# Substitutions in a minibinder against a SufE-family protein

The target was an Fe-S metabolism protein of the SufE family, from Eubacteriales.

Target sequence: MEERADIFYQFFQELIESYRHDILQREDAKELAEKEIGAWNRIRERFGGPRSEEYKLISELTGCILDISCIKQEQLYLQGVKDGIRLKKRIKEIEEGESC

Starting minibinder: MKKAVEKLKDSVEHALYAVGEKVGIDVEKEIAKVEGMNPEEKVKSLLKIAKELDANSKGFSIGLKREVRYLKREAEELLKKIQS

Computed backbone of the complex, before any changes:
């Protein structure tokens, strides 16, 4: 029972990770990723390296932001799956109602 | 190609600093080993690091787990491009 639910969760996690990877290959996403890496380089340079208190604090903040984003990504994806099923069902109901 | 390899290295380095104390890795030593490598060797080494992080990711936050898996996949794809 719990093992079957874990398999479903793993399946959706793999799909989300695959789509995330594909989305991050977009040119606009790549440009922002370069800006993010550049910002990390400036942070390291400004505060004397990655072992500094300031770097650690910023890393904690951005880690939290990333975790929240990952939760949003998962929940929005799953809601989209549910909405897609409902939409398909609704379209079939309209088509069948129009047969008269 | 060289730009993509350096971007991967910077991303892996950042991930290592995010978790290095938790897993006992000397991040400066690991990155220093990579710096002198040619592009193909660099990507192979970075892939090995990403695989080790993924294998040891049980205690990582959801965001960090996904970043490590993303980096592993990026390294695999970049290696394919270099070897093709």
């Amino acid at each position: 029972m719990e093992e079957r639910a874990d398999i479903f969760y793993q399946f959706f996690q793999e799909l989300i990770e695959s789509y995330r990877h594909d989305i991050l290959q977009r040119e606009d996403a790549k440009e922002l990723a370069e800006k993010e890496i550049g910002a990390w380089n400036r942070i390291r340079e400004r505060f004397g390296g990655p072992r500094s208190e300031e770097y650690k604090l910023i890393s904690e903040l951005t880690g939290c932001i990333l975790d929240i984003s990952c939760i949003k990504q998962e929940q929005l994806y799953l809601q989209g799956v549910k909405d897609g099923i409902r939409l398909k069902k609704r379209i079939k109901e309209i088509e069948e109602g129009e047969s008269c | 190609m060289k730009k993509a390899v350096e971007k991967l290295k910077d991303s892996v380095e950042h991930a290592l600093y995010a978790v290095g104390e938790k897993v006992g890795i000397d991040v400066e030593k690991e990155i220093a080993k990579v710096e002198g490598m040619n592009p193909e060797e660099k990507v192979k080494s970075l892939l090995k690091i990403a695989k080790e992080l993924d294998a040891n990711s049980k205690g990582f936050s959801i965001g960090l787990k996904r970043e490590v898996r993303y980096l592993k996949r990026e390294a695999e794809e970049l290696l394919k491009k270099i070897q093709s």

All structures and effects on binding described here were computed, and none has been tested by experiment.

## Trial 1: Y17F and I62P

Binder Tyr17, in helix 1, rested against target Pro50, while binder Ile62, in helix 4, lay on target Asp67 and Cys70. With phenylalanine and proline in their places, the variant came out behind in the prediction, leaving the starting design as the current lead. No reliable binding pose emerged. Proline may have distorted the start of helix 4, though the missing tyrosine hydroxyl could also have mattered.

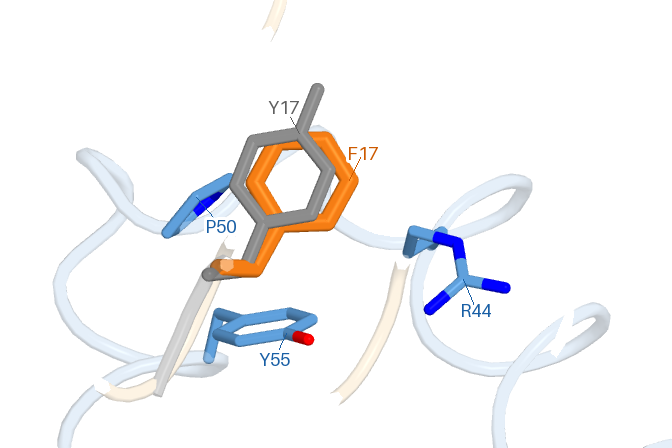
Y17F near target Arg44, Pro50 and Tyr55, with the old side chain in gray, the new one in orange and target residues in blue. Dashes in these pictures mark polar contacts in a single prediction; only those that persist from model to model count as bonds in the text.

## Trial 2: E13N and I62V

Glu13 in binder helix 1, which only grazed target Arg44, became asparagine, and Ile62, on target Asp67 and Cys70, was shortened to valine. The prediction put this pair far behind. The binder could not be placed with confidence. Valine may have left a gap, but its effect was inseparable from the lost charge at position 13.

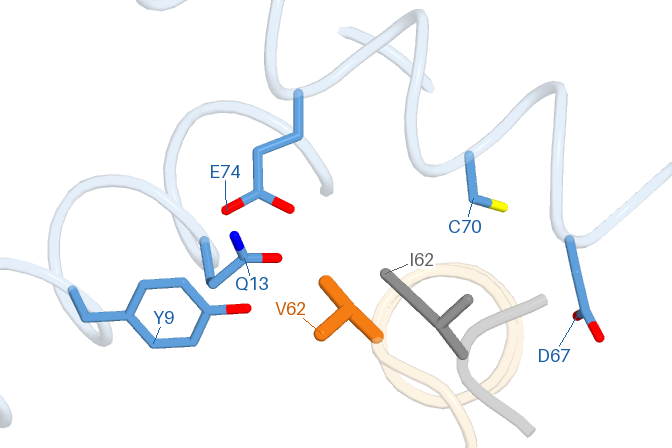
I62V overlaid on the earlier pose, near target Asp67, Cys70 and Glu74.

## Trial 3: I62L and E74K

Binder Ile62 became leucine over target Asp67 and Cys70. Farther along helix 4, lysine replaced binder Glu74, which hydrogen-bonded to target His21 and Gln25. The variant came out far behind in the prediction, without a dependable pose. Either leucine's different branching or lysine's inability to accept hydrogen bonds could have been responsible.

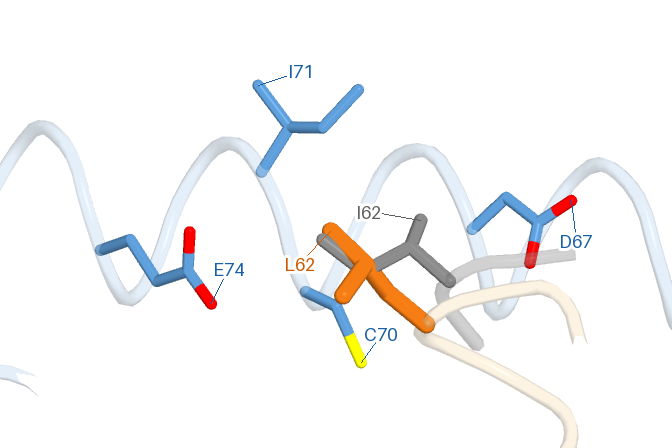
I62L among target Asp67, Cys70, Ile71 and Glu74.

## Trial 4: R66H and E67W

In binder helix 4, Arg66 hydrogen-bonded to target Gln13 and the Cys70 backbone, lay against that cysteine and formed a salt bridge with target Glu74. Its neighbor Glu67 paired with target Arg20. Substituting histidine and tryptophan left the prediction about level, and the current lead stayed.

Binder His66 hydrogen-bonded to target Glu17 and leaned on Arg20 and Cys70, while Trp67 only brushed target Leu66. Elsewhere, binder His14 gained packing against target Tyr55, and binder Glu74 lost its hydrogen bond to target His21. Gains and losses may have canceled.

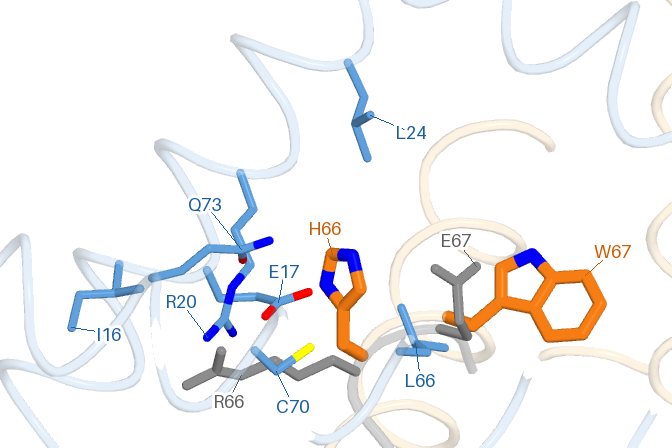
R66H and E67W near target Glu17, Arg20, Leu66 and Cys70.

## Trial 5: E67Y and R69N

These substitutions replaced two salt-bridging residues in binder helix 4: Glu67, paired with target Arg20, and Arg69, paired with target Glu17. The design fell far behind in the prediction. No trustworthy pose was available, but removing both charge pairs was a plausible cause.

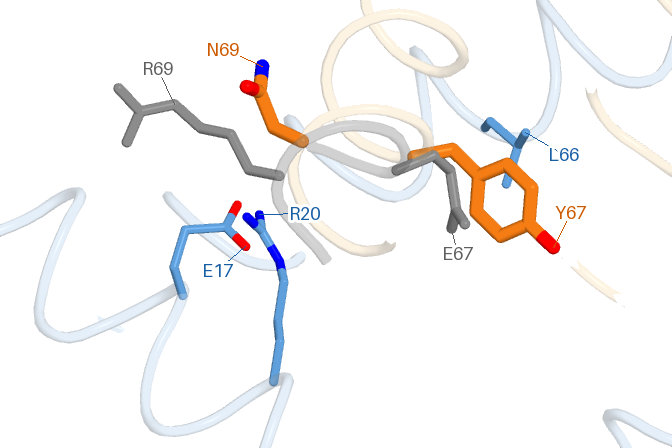
E67Y and R69N beside target Glu17, Arg20 and Leu66.

## Trial 6: K7L

Lys7, in binder helix 1, had no lasting contact with the target and was changed to leucine. This variant came out ahead in the prediction and became the current lead. Leu7 settled against target Glu34. Leucine favors helices and can cover the nonpolar stem of a glutamate, so it probably extended the packed surface.

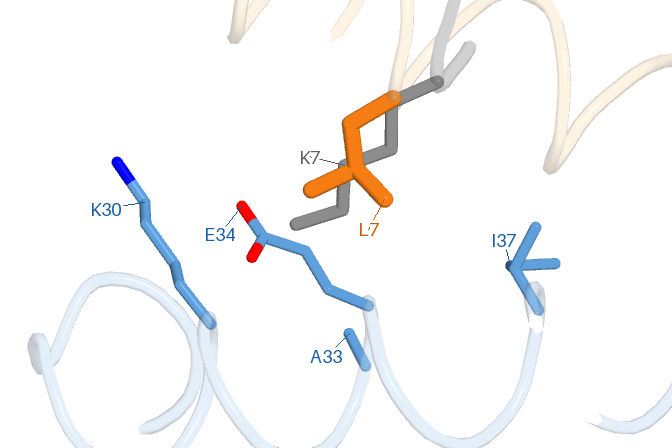
K7L facing target Lys30, Ala33, Glu34 and Ile37.

## Trial 7: H14D and V34I

His14 in binder helix 1 lay against target Trp40 and hydrogen-bonded to it and to Tyr55, whereas Val34 in binder helix 2 made no consistent target contact. Aspartate and isoleucine here sent the design far behind in the prediction. Its pose was uncertain. A negative charge beside the aromatic rings seemed the likelier problem, although this trial did not isolate it.

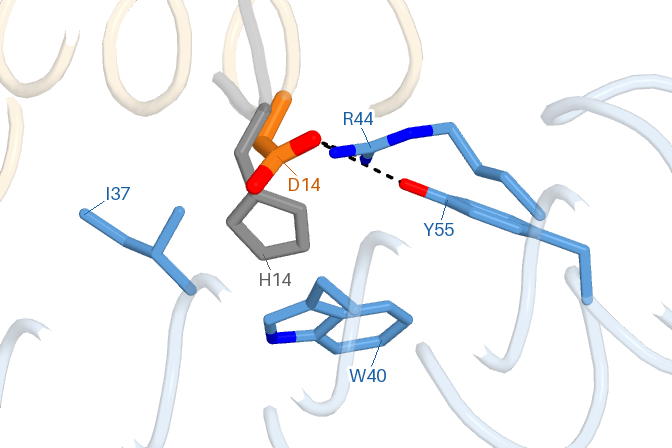
H14D near target Ile37, Trp40, Arg44 and Tyr55.

## Trial 8: E21K and L64F

Glu21 in binder helix 1, salt-bridged to target Arg51, became lysine. Leu64 in helix 4, which skimmed target Leu66 and Asp67, became phenylalanine. Together they came out behind in the prediction. Phe64 packed against target Leu66, but Lys21 found no steady partner, suggesting that the added packing did not repay the lost salt bridge.

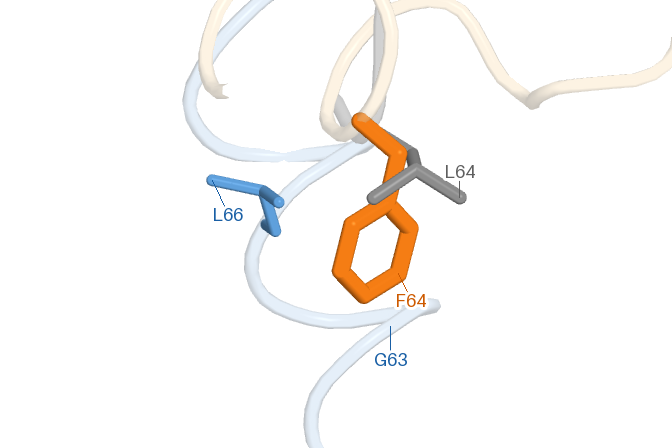
L64F beside target Gly63 and Leu66.

## Trial 9: H14N

Binder His14, the partner of target Trp40 and Tyr55, was changed on its own to asparagine. In the prediction, the result landed far behind the current lead, with no convincing pose. Because asparagine is neutral, added negative charge was not needed to upset this site. Both asparagine and aspartate probably lacked the reach and packing surface of the histidine ring.

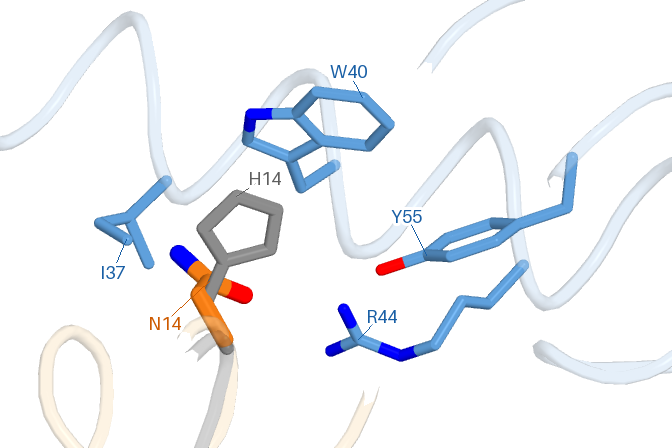
H14N overlaid on the earlier pose, near target Trp40 and Tyr55.

## Trial 10: S11T and E21D

In binder helix 1, Ser11 lightly touched target Ile37 and Glu21 paired with target Arg51. Changing them to threonine and aspartate moved the design ahead in the prediction, and both joined K7L in the current lead.

Thr11 still only grazed target Ile37, Asp21 kept the salt bridge, and binder His14 gained packing against target Tyr55. A shorter acid or an extra methyl group might have adjusted how the helix sat, but neither could be credited alone.

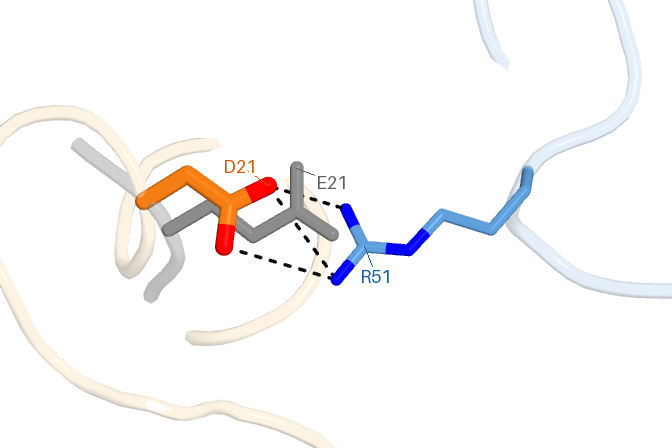
E21D beside target Arg51.

## Trial 11: D21Q

Binder Asp21, salt-bridged to target Arg51, was replaced with neutral glutamine. The substitution came out behind in the prediction. Gln21 held no steady target contact, and binder His14 lost its packing against target Tyr55. Both acids had formed the bridge while lysine and glutamine had not, which pointed to negative charge as the useful feature.

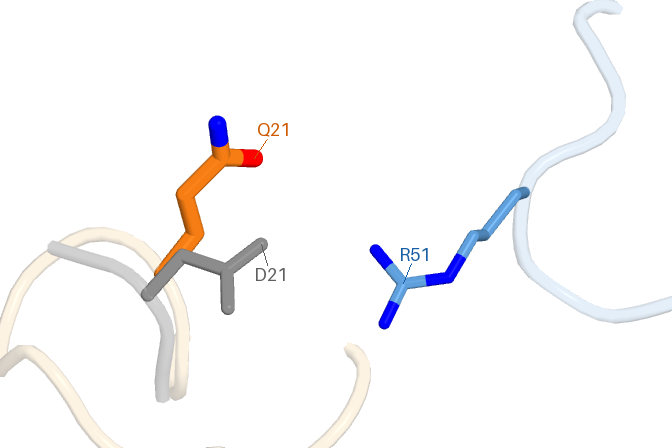
D21Q next to target Arg51.

## Trial 12: R73G

Arg73 in binder helix 4 rested on target His21, and glycine removed its side chain. The prediction was essentially unchanged, and the substitution was not kept. Gly73 made no lasting contact, while binder Tyr17 traded packing on target Arg44 for Arg51. The contact made by binder Arg73 apparently contributed little.

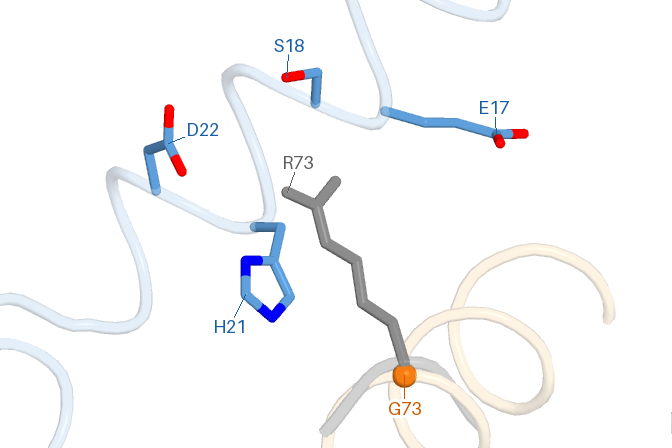
R73G near target Glu17, Ser18, His21 and Asp22.

## Trial 13: E67Y

Binder Glu67, paired with target Arg20, again became tyrosine, this time with binder Arg69 intact. The variant finished far behind in the prediction and had no reliable pose. Tyrosine alone was therefore enough for a setback like that of trial 5. Losing the salt bridge seemed an incomplete explanation, since tryptophan had been tolerated here alongside R66H, and the contacts did not resolve the difference.

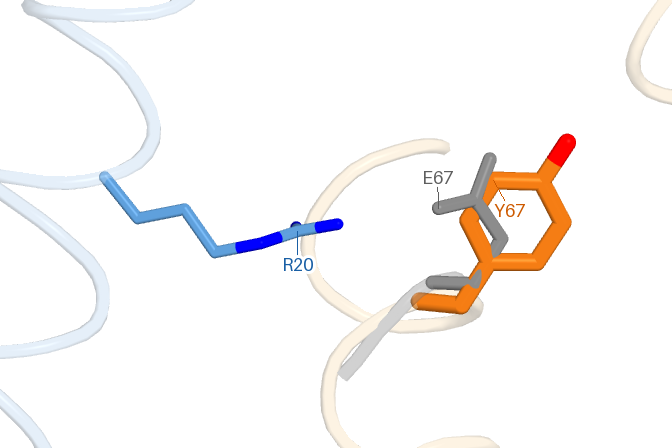
E67Y overlaid on the earlier pose, beside target Arg20.

## Trial 14: L7Q and E13Q

Glutamine replaced two residues in binder helix 1: Leu7, which lay against target Glu34, and Glu13, which now had no steady partner. This design came out behind in the prediction.

Binder Gln7 still packed against target Glu34, and binder Gln13 brushed target Arg44. Binder His14 gained contact with target Ile37 but lost its hydrogen bond and packing with Tyr55. That loss may have outweighed a new hydrogen bond from binder Tyr70 to target Gln25.

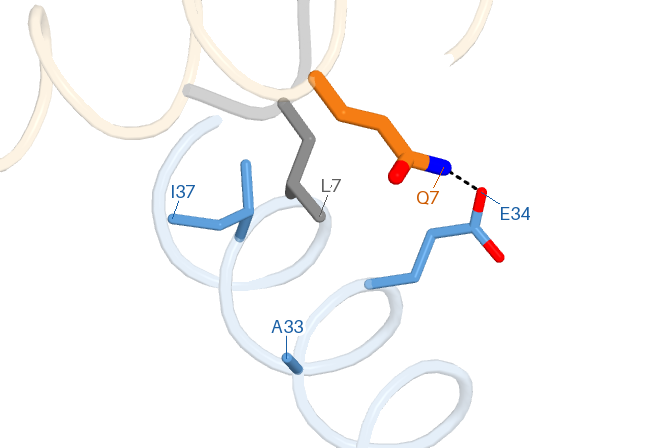
L7Q facing target Ala33, Glu34 and Ile37.

## Trial 15: I62K

Binder Ile62, seated on target Asp67 and Cys70, was changed to lysine alone. The prediction placed it far behind the current lead, with no credible pose. Despite the target's nearby acids, the site seemed to favor a branched, nonpolar side chain over a flexible, charged one.

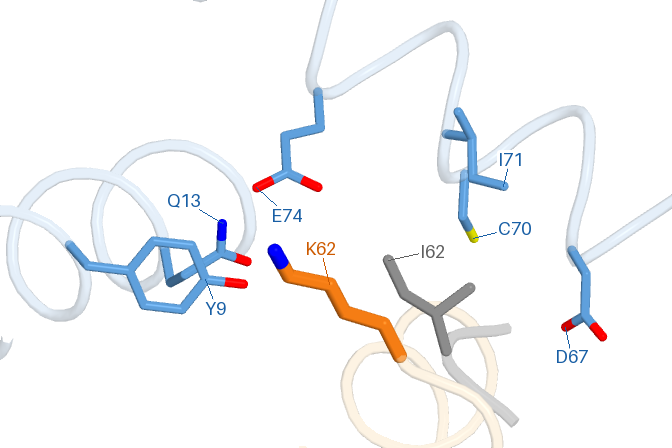
I62K overlaid on the earlier pose, among target Asp67, Cys70, Ile71 and Glu74.

## Trial 16: D10A

Asp10 in binder helix 1, which lay against target Ile37, was trimmed to alanine. The variant came out ahead in the prediction and became the current lead. Ala10 kept that contact, and binder Tyr17 gained packing against target Arg51. Alanine probably avoided the cost of holding a charge against a hydrophobic side chain, and it also suits helices better.

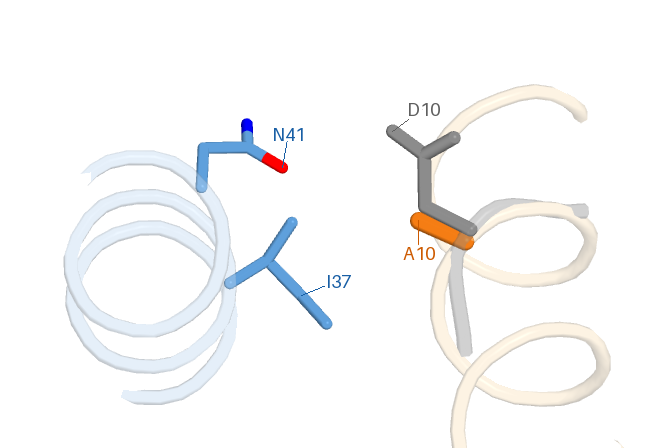
D10A beside target Ile37 and Asn41.

## Trial 17: L64E and R66N

In binder helix 4, Leu64 skimmed target Leu66 and Asp67, while Arg66 lay on target Cys70 and hydrogen-bonded to its backbone and to target Gln13. With glutamate and asparagine substituted, the design came out ahead in the prediction, and both were kept.

Glu64 remained marginal, Asn66 packed against target Arg20 and Cys70, and binder Ile62 gained contact with target Ile71. Binder Glu67 lost its salt bridge to target Arg20. A smaller residue at 66 may have let the helix settle, and glutamate may have suited the interface edge, but their effects were not separated.

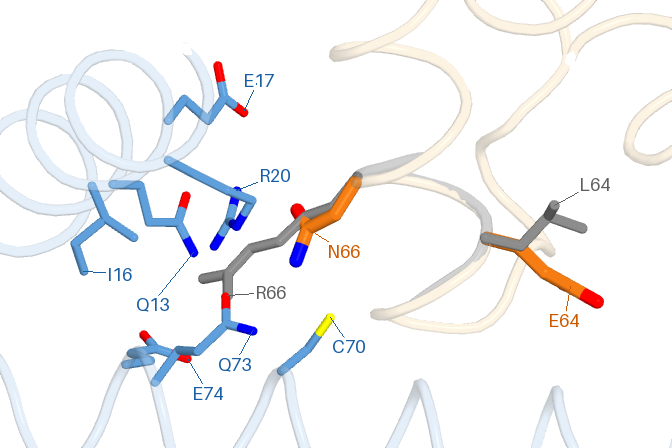
L64E and R66N with target Gln13, Glu17, Arg20, Cys70 and Glu74.

## The resulting design

The best design carried K7L, D10A, S11T, E21D, L64E and R66N. It came out far ahead of the starting design in the prediction, with a confidently modeled interface.

Final sequence: MKKAVELLKATVEHALYAVGDKVGIDVEKEIAKVEGMNPEEKVKSLLKIAKELDANSKGFSIGEKNEVRYLKREAEELLKKIQS

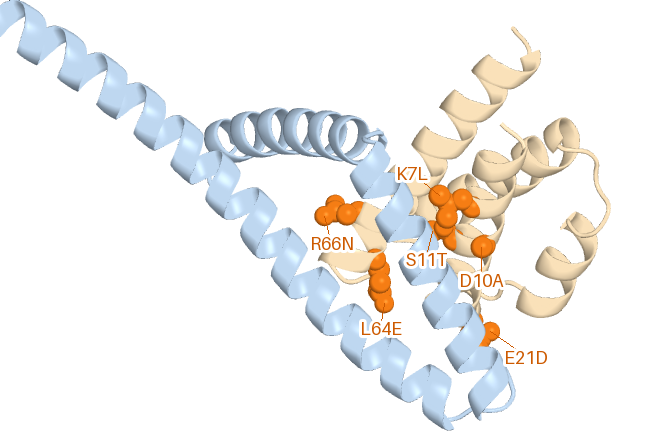
The whole final complex, with the target in pale blue, the binder in pale orange and the side chains that differ from the start as orange spheres.

## What this target wants from a binder

Along binder helix 1, the predictions favored leucine at 7 against target Ala33 and Glu34, alanine at 10 against Ile37, and histidine at 14 against Trp40 and Tyr55. They also favored an acid at 21, which shared target Arg51 with binder Glu28, while binder Tyr17 covered target Pro50.

Along binder helix 4, they favored isoleucine at 62 against target Asp67, Cys70 and Ile71, flanked by hydrogen bonds from binder Ser61 and the Gly63 backbone to target Asp67. Every variant replacing that isoleucine fell behind, although only lysine was tested alone. Asparagine at 66 was favored together with glutamate at 64. Binder Arg69, Tyr70 and Glu74 lined the target helix from Glu17 to Gln25, but their individual importance was not established, and binder Arg73 appeared dispensable.

The predictions argued against aspartate or asparagine at binder position 14, loss of the negative charge at 21, lysine at 62 and tyrosine at 67.